Shaping a nanobody against an Acinetobacter MmcQ/YjbR protein

The target was an MmcQ/YjbR family DNA-binding protein from Acinetobacter, with this sequence: MNGQQITETAEAAAMHLMGAECSQPFGPGVDVYKAFEKVFLLCSQHQDRQIVTLKCAPENSIMLRDIYPSIKPGYHMNKKHWISIYPGDEIHADLVKNLVEDSYDLILKTIPKKKKISSG

The binder was a nanobody that began as: EVQLVESGGGLVQPGGSLRLSCAASGGISRLSIMGWFRQAPGKEREFVAAILWANDRTAYADSVKGRFTISADNSKNTAYLQMNSLKPEDTAVYYCAKESRRGPPDWGQGTLVTVSS

A model of the two together, with the target as the first chain:
């Protein structure tokens, strides 16, 4: 997938998630997706490549980054808990969608039950 | 939760070989990643090898490249670690791991590998 395809897939997946909101707190060119005041997706650029940055469990991150050459430690994020998806032929839509959903679920686990209005 | 059961550990001389197995109770998909980690006494758990279930894409830690081979048998829901040219430094408890959707990995109970003359 190229960077545009990765970004469009990630944004489409994020738009189906309850409470997801997009903003640009760093100005143009970086879209930040939050749910319940927590970031789970960033859509940005690195060296003129469109990338997406996602939260990931540390040992899952190790396995993903070693298996997928285009998955790297999170750009401008904590390198232990975040990954970035770069353009690459081994990257496909189901992988991107799953990683967005997994990032969202990780941030949901940090939220008190009383704040969750719907399942998701 | 997937149950992972490791087997094949034991005592082996330096330069010897062992084959570890990791049988999964289900929950393996085409996008699943199976891996091996190891923990020596007094050390943190470290990555050894991983395989993408559907297409046999593999990755290895530098310390084991050329000596260890990860493989999978989809019909048996089993991953294997062939360990050749074993060194005393390979002595550890070896853990099978499955990359998990929506959480930390699923872990097996571990199998002890001792490389000693």
């Amino acid at each position: 997938m190229n960077g545009q395809q990765i970004t469009e897939t990630a944004e489409a997946a994020a738009m189906h998630l309850m409470g997801a909101e997009c903003s640009q707190p760093f100005g143009p060119g970086v879209d930040v997706y939050k749910a319940f005041e927590k970031v789970f997706l960033l859509c940005s650029q690195h060296q003129d490549r469109q990338i997406v940055t996602l939260k990931c469990a540390p040992e899952n991150s190790i396995m993903l980054r070693d298996i997928y050459p285009s998955i790297k430690p999170g750009y401008h994020m904590n390198k232990k808990h975040w990954i970035s998806i770069y353009p690459g032929d081994e990257i496909h839509a189901d992988l991107v969608k799953n990683l967005v959903e997994d990032s969202y679920d990780l941030i949901l686990k940090t939220i008190p039950k009383k704040k969750k209005i719907s399942s998701g | 939760e997937v149950q992972l059961v490791e087997s094949g550990g034991g005592l082996v001389q330096p330069g010897g070989s062992l084959r570890l197995s990791c049988a999964a109770s289900g929950g393996i998909s085409r996008l699943s990643i199976m891996g091996w980690f190891r923990q020596a006494p007094g050390k943190e758990r470290e990555f050894v090898a991983a395989i993408l279930w559907a297409n046999d894409r593999t990755a290895y830690a530098d310390s084991v490249k050329g000596r260890f081979t990860i493989s999978a048998d989809n019909s048996k829901n089993t991953a294997y670690l062939q360990m050749n040219s074993l060194k005393p430094e390979d002595t550890a408890v070896y853990y099978c791991a499955k990359e998990s959707r929506r959480g930390p990995p699923d872990w097996g109970q571990g199998t002890l590998v001792t490389v000693s003359s």

The site was mostly helical. One stretch of the target presented hydrophobic Ile62, Met63, Leu64 and Ile67 among polar Glu59, Asn60 and Asp66. A second, largely acidic stretch carried Asp94, Asn98, Asp102, Asp105 and Lys109. Residues are numbered sequentially along each chain, without an antibody numbering scheme.

Each candidate was compared with the template, the best design up to that point. All structures and effects described here were computed, and none was confirmed by experiment.

The first candidate changed Glu99 to Arg and Pro104 to Ser in the binder's CDR3. Glu99 had rested against target Asn60, near the like charge of Asp102, while Pro104 grazed Ala57 and Asn60. Predicted binding was weaker. Reversing a charge beside an aspartate might have relieved repulsion, but no reliable pose emerged to explain the loss.

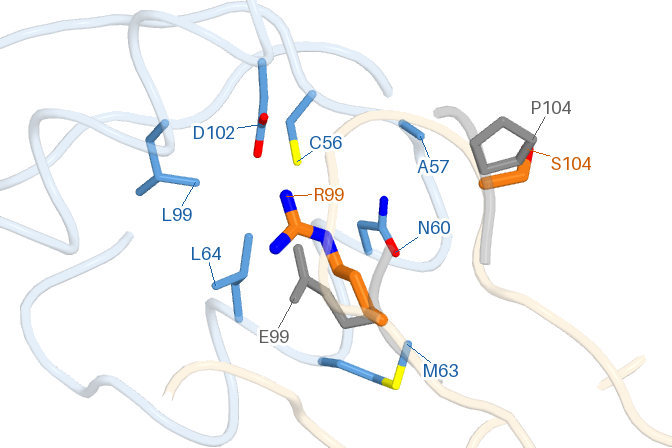
Glu99 to Arg and Pro104 to Ser are overlaid on the template's pose near target Ala57, Asn60 and Asp102, with old side chains gray, new ones orange and target residues blue. The close-ups each come from a single predicted structure, whose polar contacts are dashed; only those that persist from model to model count as bonds in the text.

Glu99 to Arg was next paired with Asp56 to Ser, at a CDR2 position with no steady target contact. This pair was predicted to diminish binding greatly, and the binder could not be placed with confidence. Suspicion fell on the shared arginine in this version of the loop, although neither candidate isolated it.

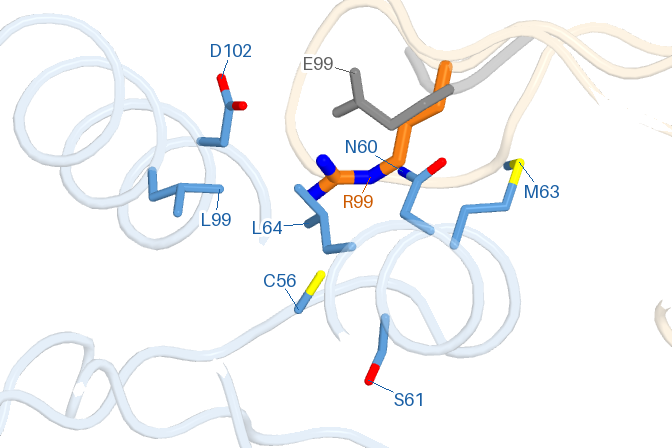
Glu99 to Arg is overlaid on the template's pose beside target Asn60, Leu64 and Asp102.

Another candidate combined Arg57 to Ile with Arg102 to His. Arg57 in CDR2 had lain against target Ile67, and Arg102 in CDR3 had made a backbone hydrogen bond to target Lys109. The change was computed to be highly unfavorable and gave no dependable pose. Losing two positive charges against an acidic site was one plausible cause.

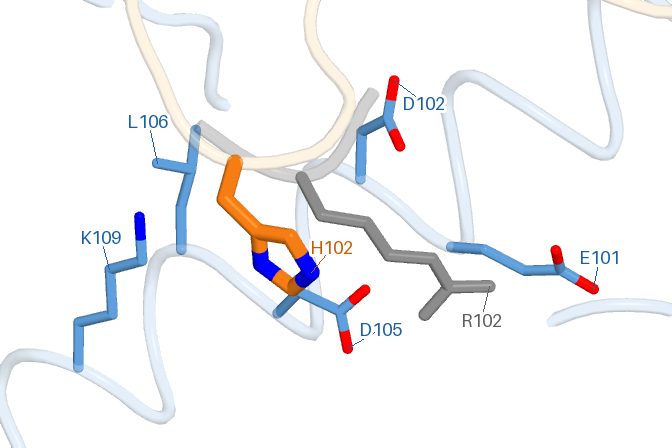
Arg102 to His is shown with target Glu101, Asp105 and Lys109.

Arg101 to Pro and Pro105 to Ala altered two more CDR3 residues. Arg101 had hydrogen bonded to target Asn98 and formed salt bridges with target Glu101 and Asp102, while Pro105 sat against Glu59, Asn60 and Met63. The mutations were expected to hurt binding. The pose was uncertain, but proline could not supply those salt bridges, and relocating a rigid ring may also have reshaped the loop.

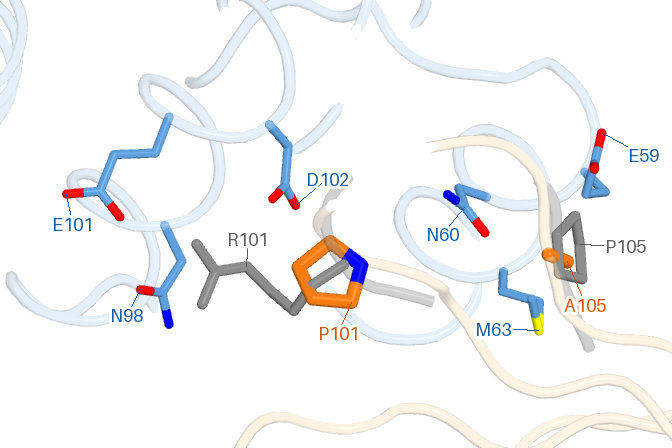
Arg101 to Pro and Pro105 to Ala appear with target Glu59, Asn60, Met63, Asn98, Glu101 and Asp102.

Thr58 to Arg, at a CDR2 position that only brushed target Ile67, came with Glu99 to Asp beside target Asn60. Predicted binding was much weaker, with no convincing pose. Aspartate kept the negative charge while offering less length for packing, though the new arginine could also have been responsible.

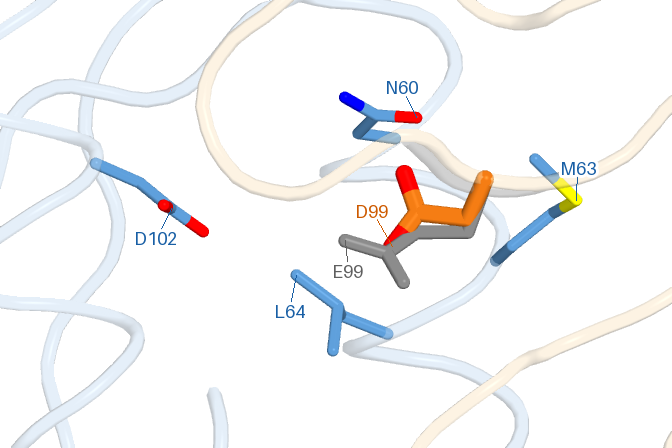
Glu99 to Asp is laid onto the template's pose near target Asn60, Met63, Leu64 and Asp102.

Still on the starting design, Ser100 to Gly was combined with Pro104 to Ser. Ser100 had hydrogen bonded to target Asn60 through its backbone, and Pro104 had made only glancing contacts. The pair was predicted to boost binding, and this candidate became the template. Gly100 kept the hydrogen bond, binder Gly103 gained a backbone-to-backbone bond with target Ala57, and Glu99 reached target Leu64. In exchange, Arg102 lost its bond to target Lys109, and Pro105 left target Glu59 and Met63. A more flexible loop probably settled better against the site, but neither mutation could be credited alone.

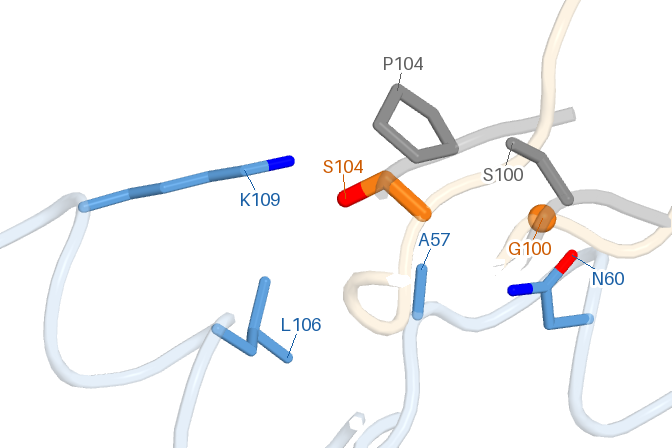
Ser100 to Gly and Pro104 to Ser are shown with target Ala57, Asn60, Leu106 and Lys109.

Gly35 to Phe and Leu52 to Ile followed. Gly35 in CDR1 had scarcely reached target Met63, whereas Leu52 in CDR2 nestled against Ile67 and Tyr68. These mutations were computed to be very unfavorable, and the model found no trustworthy pose. An aromatic ring may have crowded the space beside Met63, and isoleucine's branching may have fitted less well.

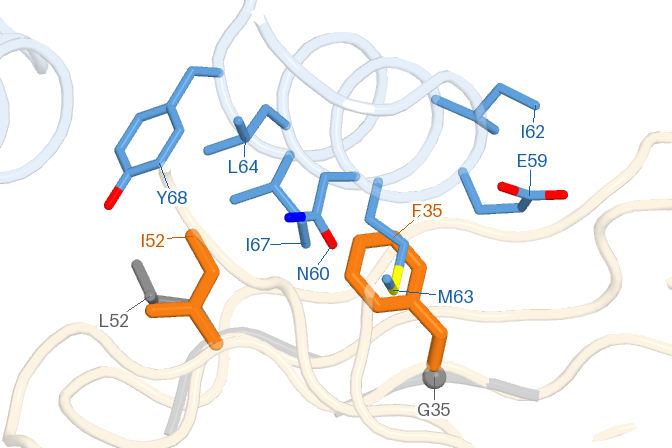
Gly35 to Phe and Leu52 to Ile are overlaid on the template's pose near target Met63, Ile67 and Tyr68.

The next candidate changed Gly35 to Trp, again opposite target Met63, and returned Gly100 to Ser, where the backbone bonded to target Asn60. It was expected to hurt binding severely, and its placement was unresolved. Both large rings at position 35 had now accompanied large losses, suggesting a lack of room, although the restored serine may have contributed.

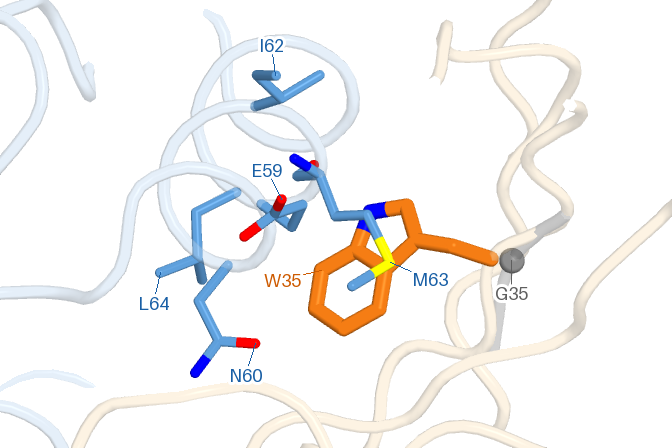
Gly35 to Trp is laid onto the template's pose beside target Asn60, Ile62 and Met63.

Ala59 to Arg was tried with Arg101 to Lys. Ala59 in CDR2 had touched target Asp66, and Arg101 still met target Asn98, Glu101 and Asp102. Predicted binding was weaker. Arg59 lay against Asp66 and Ile67 without forming a salt bridge, while Lys101 merely grazed Asp102. The added packing apparently did not repay the lost contacts, and keeping a positive charge did not preserve the salt bridges.

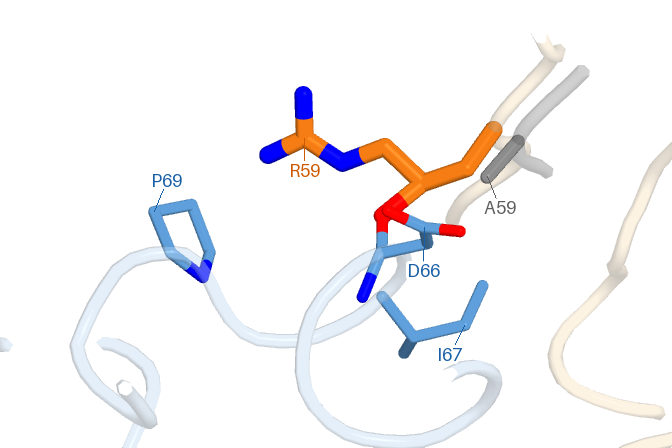
Ala59 to Arg is shown with target Asp66, Ile67 and Pro69.

Leu31 to Phe and Ala97 to Gly changed a CDR1 residue resting on target Asp94 and a CDR3 residue resting on target Met63. Together they were predicted to diminish binding. Phe31 met target His92 instead, and Gly97 hardly reached Met63, although binder Pro105 regained its contacts with Glu59 and Met63. Removing the alanine methyl group may have loosened the hydrophobic center, or the ring may have suited its position less well than leucine.

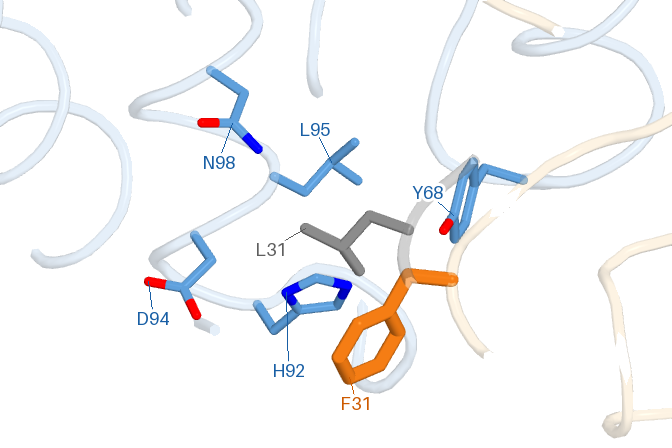
Leu31 to Phe appears with target His92, Asp94, Leu95 and Asn98.

Glu99 to Pro was then combined with Ser104 to Pro. Glu99 had contacted target Asn60 and Leu64, while Ser104 skimmed Ala57, Asn60, Leu106 and Lys109. The result was computed to be strongly unfavorable. No reliable pose was obtained, but two prolines probably restricted the backbone shapes that CDR3 needed.

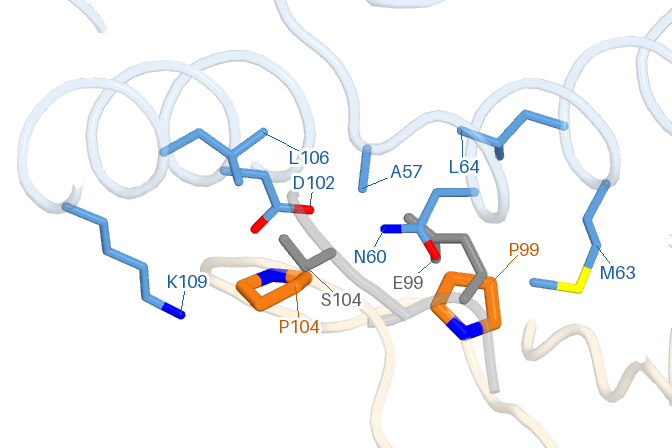
Glu99 to Pro and Ser104 to Pro are shown with target Asn60, Leu64, Leu106 and Lys109.

Another candidate changed Glu99 to Ile and Arg101 to Gly, replacing both the acid near target Asp102 and the arginine that paired with target Glu101 and Asp102. Predicted binding was stronger, and both mutations entered the template. Ile99 fitted against target Asn60, Met63 and Leu64, while Gly101 made little contact. Elsewhere, binder Arg30 gained a salt bridge to Asp94, Leu31 reached Asn98 and Phe47 reached Met63, although Gly100 and Gly103 lost their backbone hydrogen bonds. Hydrophobic packing, relief of charge repulsion and a freer loop may together have outweighed the lost polar contacts.

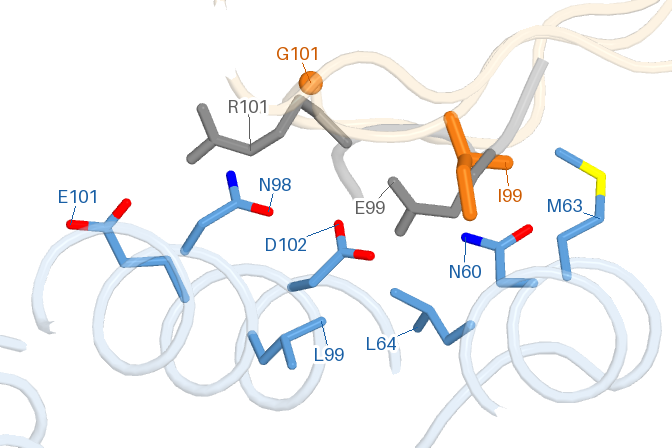
Glu99 to Ile and Arg101 to Gly appear with target Asn60, Met63, Leu64, Glu101 and Asp102.

In CDR1, Arg30 to Gln was paired with Ile33 to Val. Arg30 had held the salt bridge to target Asp94, and Ile33 had covered target Met63, Leu64 and Ile67. The pair was predicted to diminish binding sharply and left the pose in doubt. Glutamine lacked the charge and valine was one carbon smaller, so either could have weakened an anchor.

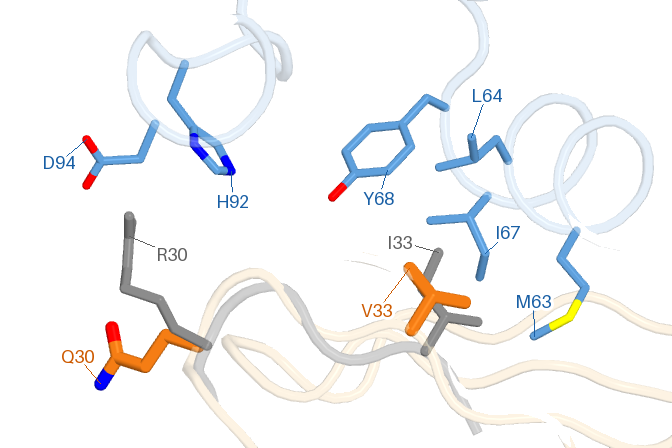
Arg30 to Gln and Ile33 to Val are shown with target Met63, Leu64, Ile67 and Asp94.

Asp56 to Ser was next combined with Ile99 to Arg. Asp56 still had no steady partner, while Ile99 lay against target Asn60, Met63 and Leu64. The mutations were expected to help binding and were carried forward. Ser56 made no steady contact, but Arg99 kept the packing against Asn60 and Leu64, hydrogen bonded to target Asn98 and formed a salt bridge with target Asp102. The backbone bonds from Arg102 to Lys109 and from Gly103 to Asn60 returned, while Arg102 gave up its contacts with target Glu101 and Asp105.

Arginine seemed to suit this spot because its hydrocarbon stem could pack while its charged tip reached the acid. Yet the same Ser56 and Arg99 had been computed to be very unfavorable in the starting design. The two backgrounds differed only at positions 100, 101 and 104, so the altered loop probably allowed the arginine to fit.

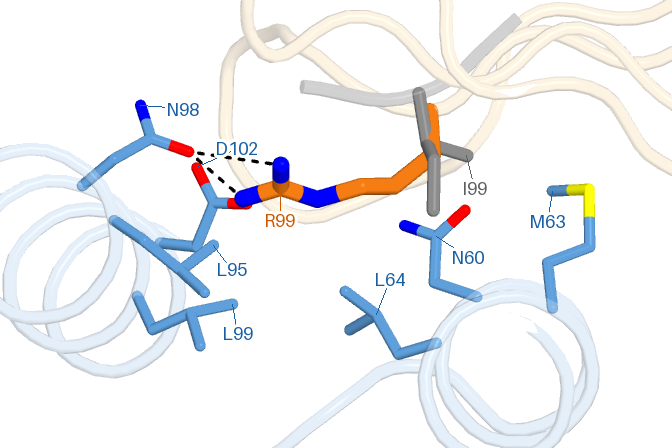
Ile99 to Arg is shown with target Asn60, Leu64, Asn98 and Asp102.

Arg99 to Ala and Gly103 to Ser changed that arginine and the glycine whose backbone bonded to target Asn60. Predicted binding was weaker. Ala99 retained only the Asn60 contact, and the backbone of Ser103 bonded to target Asp102 instead. Gly100 gained a backbone bond to target Asn98, and Arg102 traded target Lys109 for Glu101 and Asp105. These adjustments apparently fell short of replacing the lost interactions.

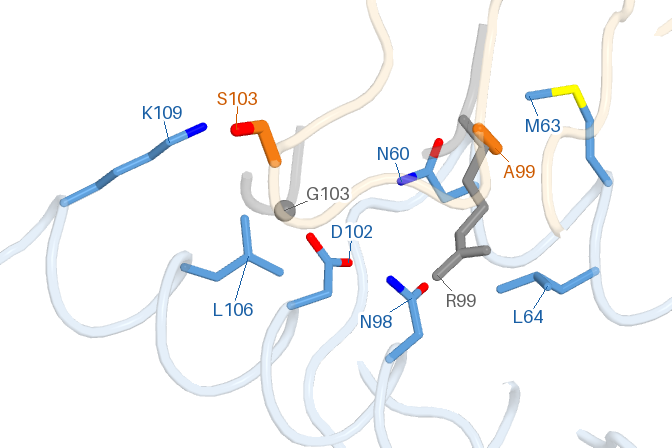
Arg99 to Ala and Gly103 to Ser appear with target Asn60, Leu64, Asn98 and Asp102.

Gly100 to Ser and Gly101 to Arg restored two starting residues. Gly100 had no steady contact in the template, and Gly101 only brushed target Asp102. The reversion was expected to hurt binding greatly, and no dependable pose remained. At least one glycine therefore seemed to matter through loop shape or clearance. Repulsion between Arg99 and Arg101 was also possible, and either reading fitted the first two candidates.

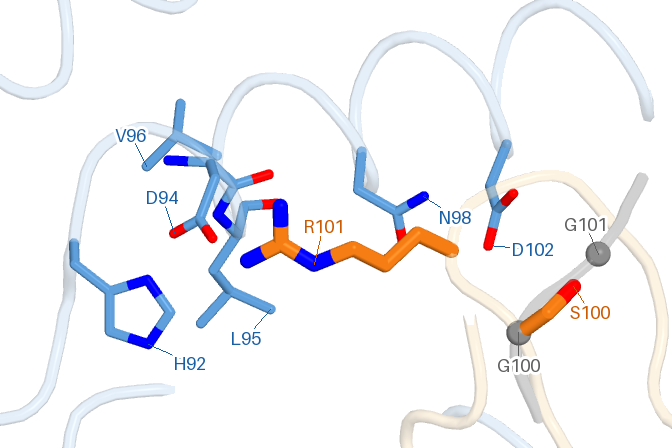
Gly100 to Ser and Gly101 to Arg are overlaid on the template's pose near target Asp94, Leu95, Asn98 and Asp102.

The best design overall carried Asp56 to Ser, Glu99 to Arg, Ser100 to Gly, Arg101 to Gly and Pro104 to Ser, and its predicted binding was much stronger than at the start. Its interface was modelled with confidence, and its sequence was: EVQLVESGGGLVQPGGSLRLSCAASGGISRLSIMGWFRQAPGKEREFVAAILWANSRTAYADSVKGRFTISADNSKNTAYLQMNSLKPEDTAVYYCAKRGGRGSPDWGQGTLVTVSS

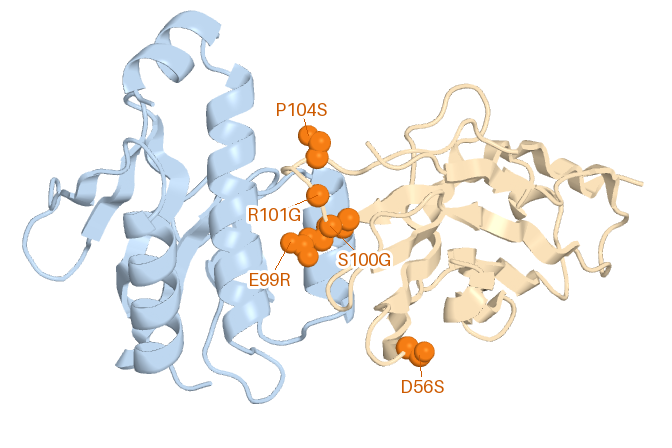
The whole final complex is shown with the target pale blue, the binder pale orange and the side chains that differ from the start as orange spheres.

The predictions favored a binder that covered the target's hydrophobic patch around Met63 and Ile67 with Ile33, Phe37, Phe47, Ala50 and Leu52, and placed Leu31 against target Asp94, Leu95 and Asn98. Around this center, binder Arg30, Arg45 and Arg99 paired with target Asp94, Glu59 and Asp102, respectively, while Arg57 hydrogen bonded to the backbone of target Ile67. The framework positions and Ala50 were never varied, so their roles rested on modelled contacts alone.

In CDR3, the predictions favored a side chain at position 99 that could pack without bringing a negative charge, with arginine favored only when glycines followed at 100 and 101. They disfavored candidates with large rings at 35, prolines at 99 or 101, smaller residues at 33 or 97, or no arginine at 30 or 57. Because the mutations came in pairs, each of these single-position lessons remained an inference.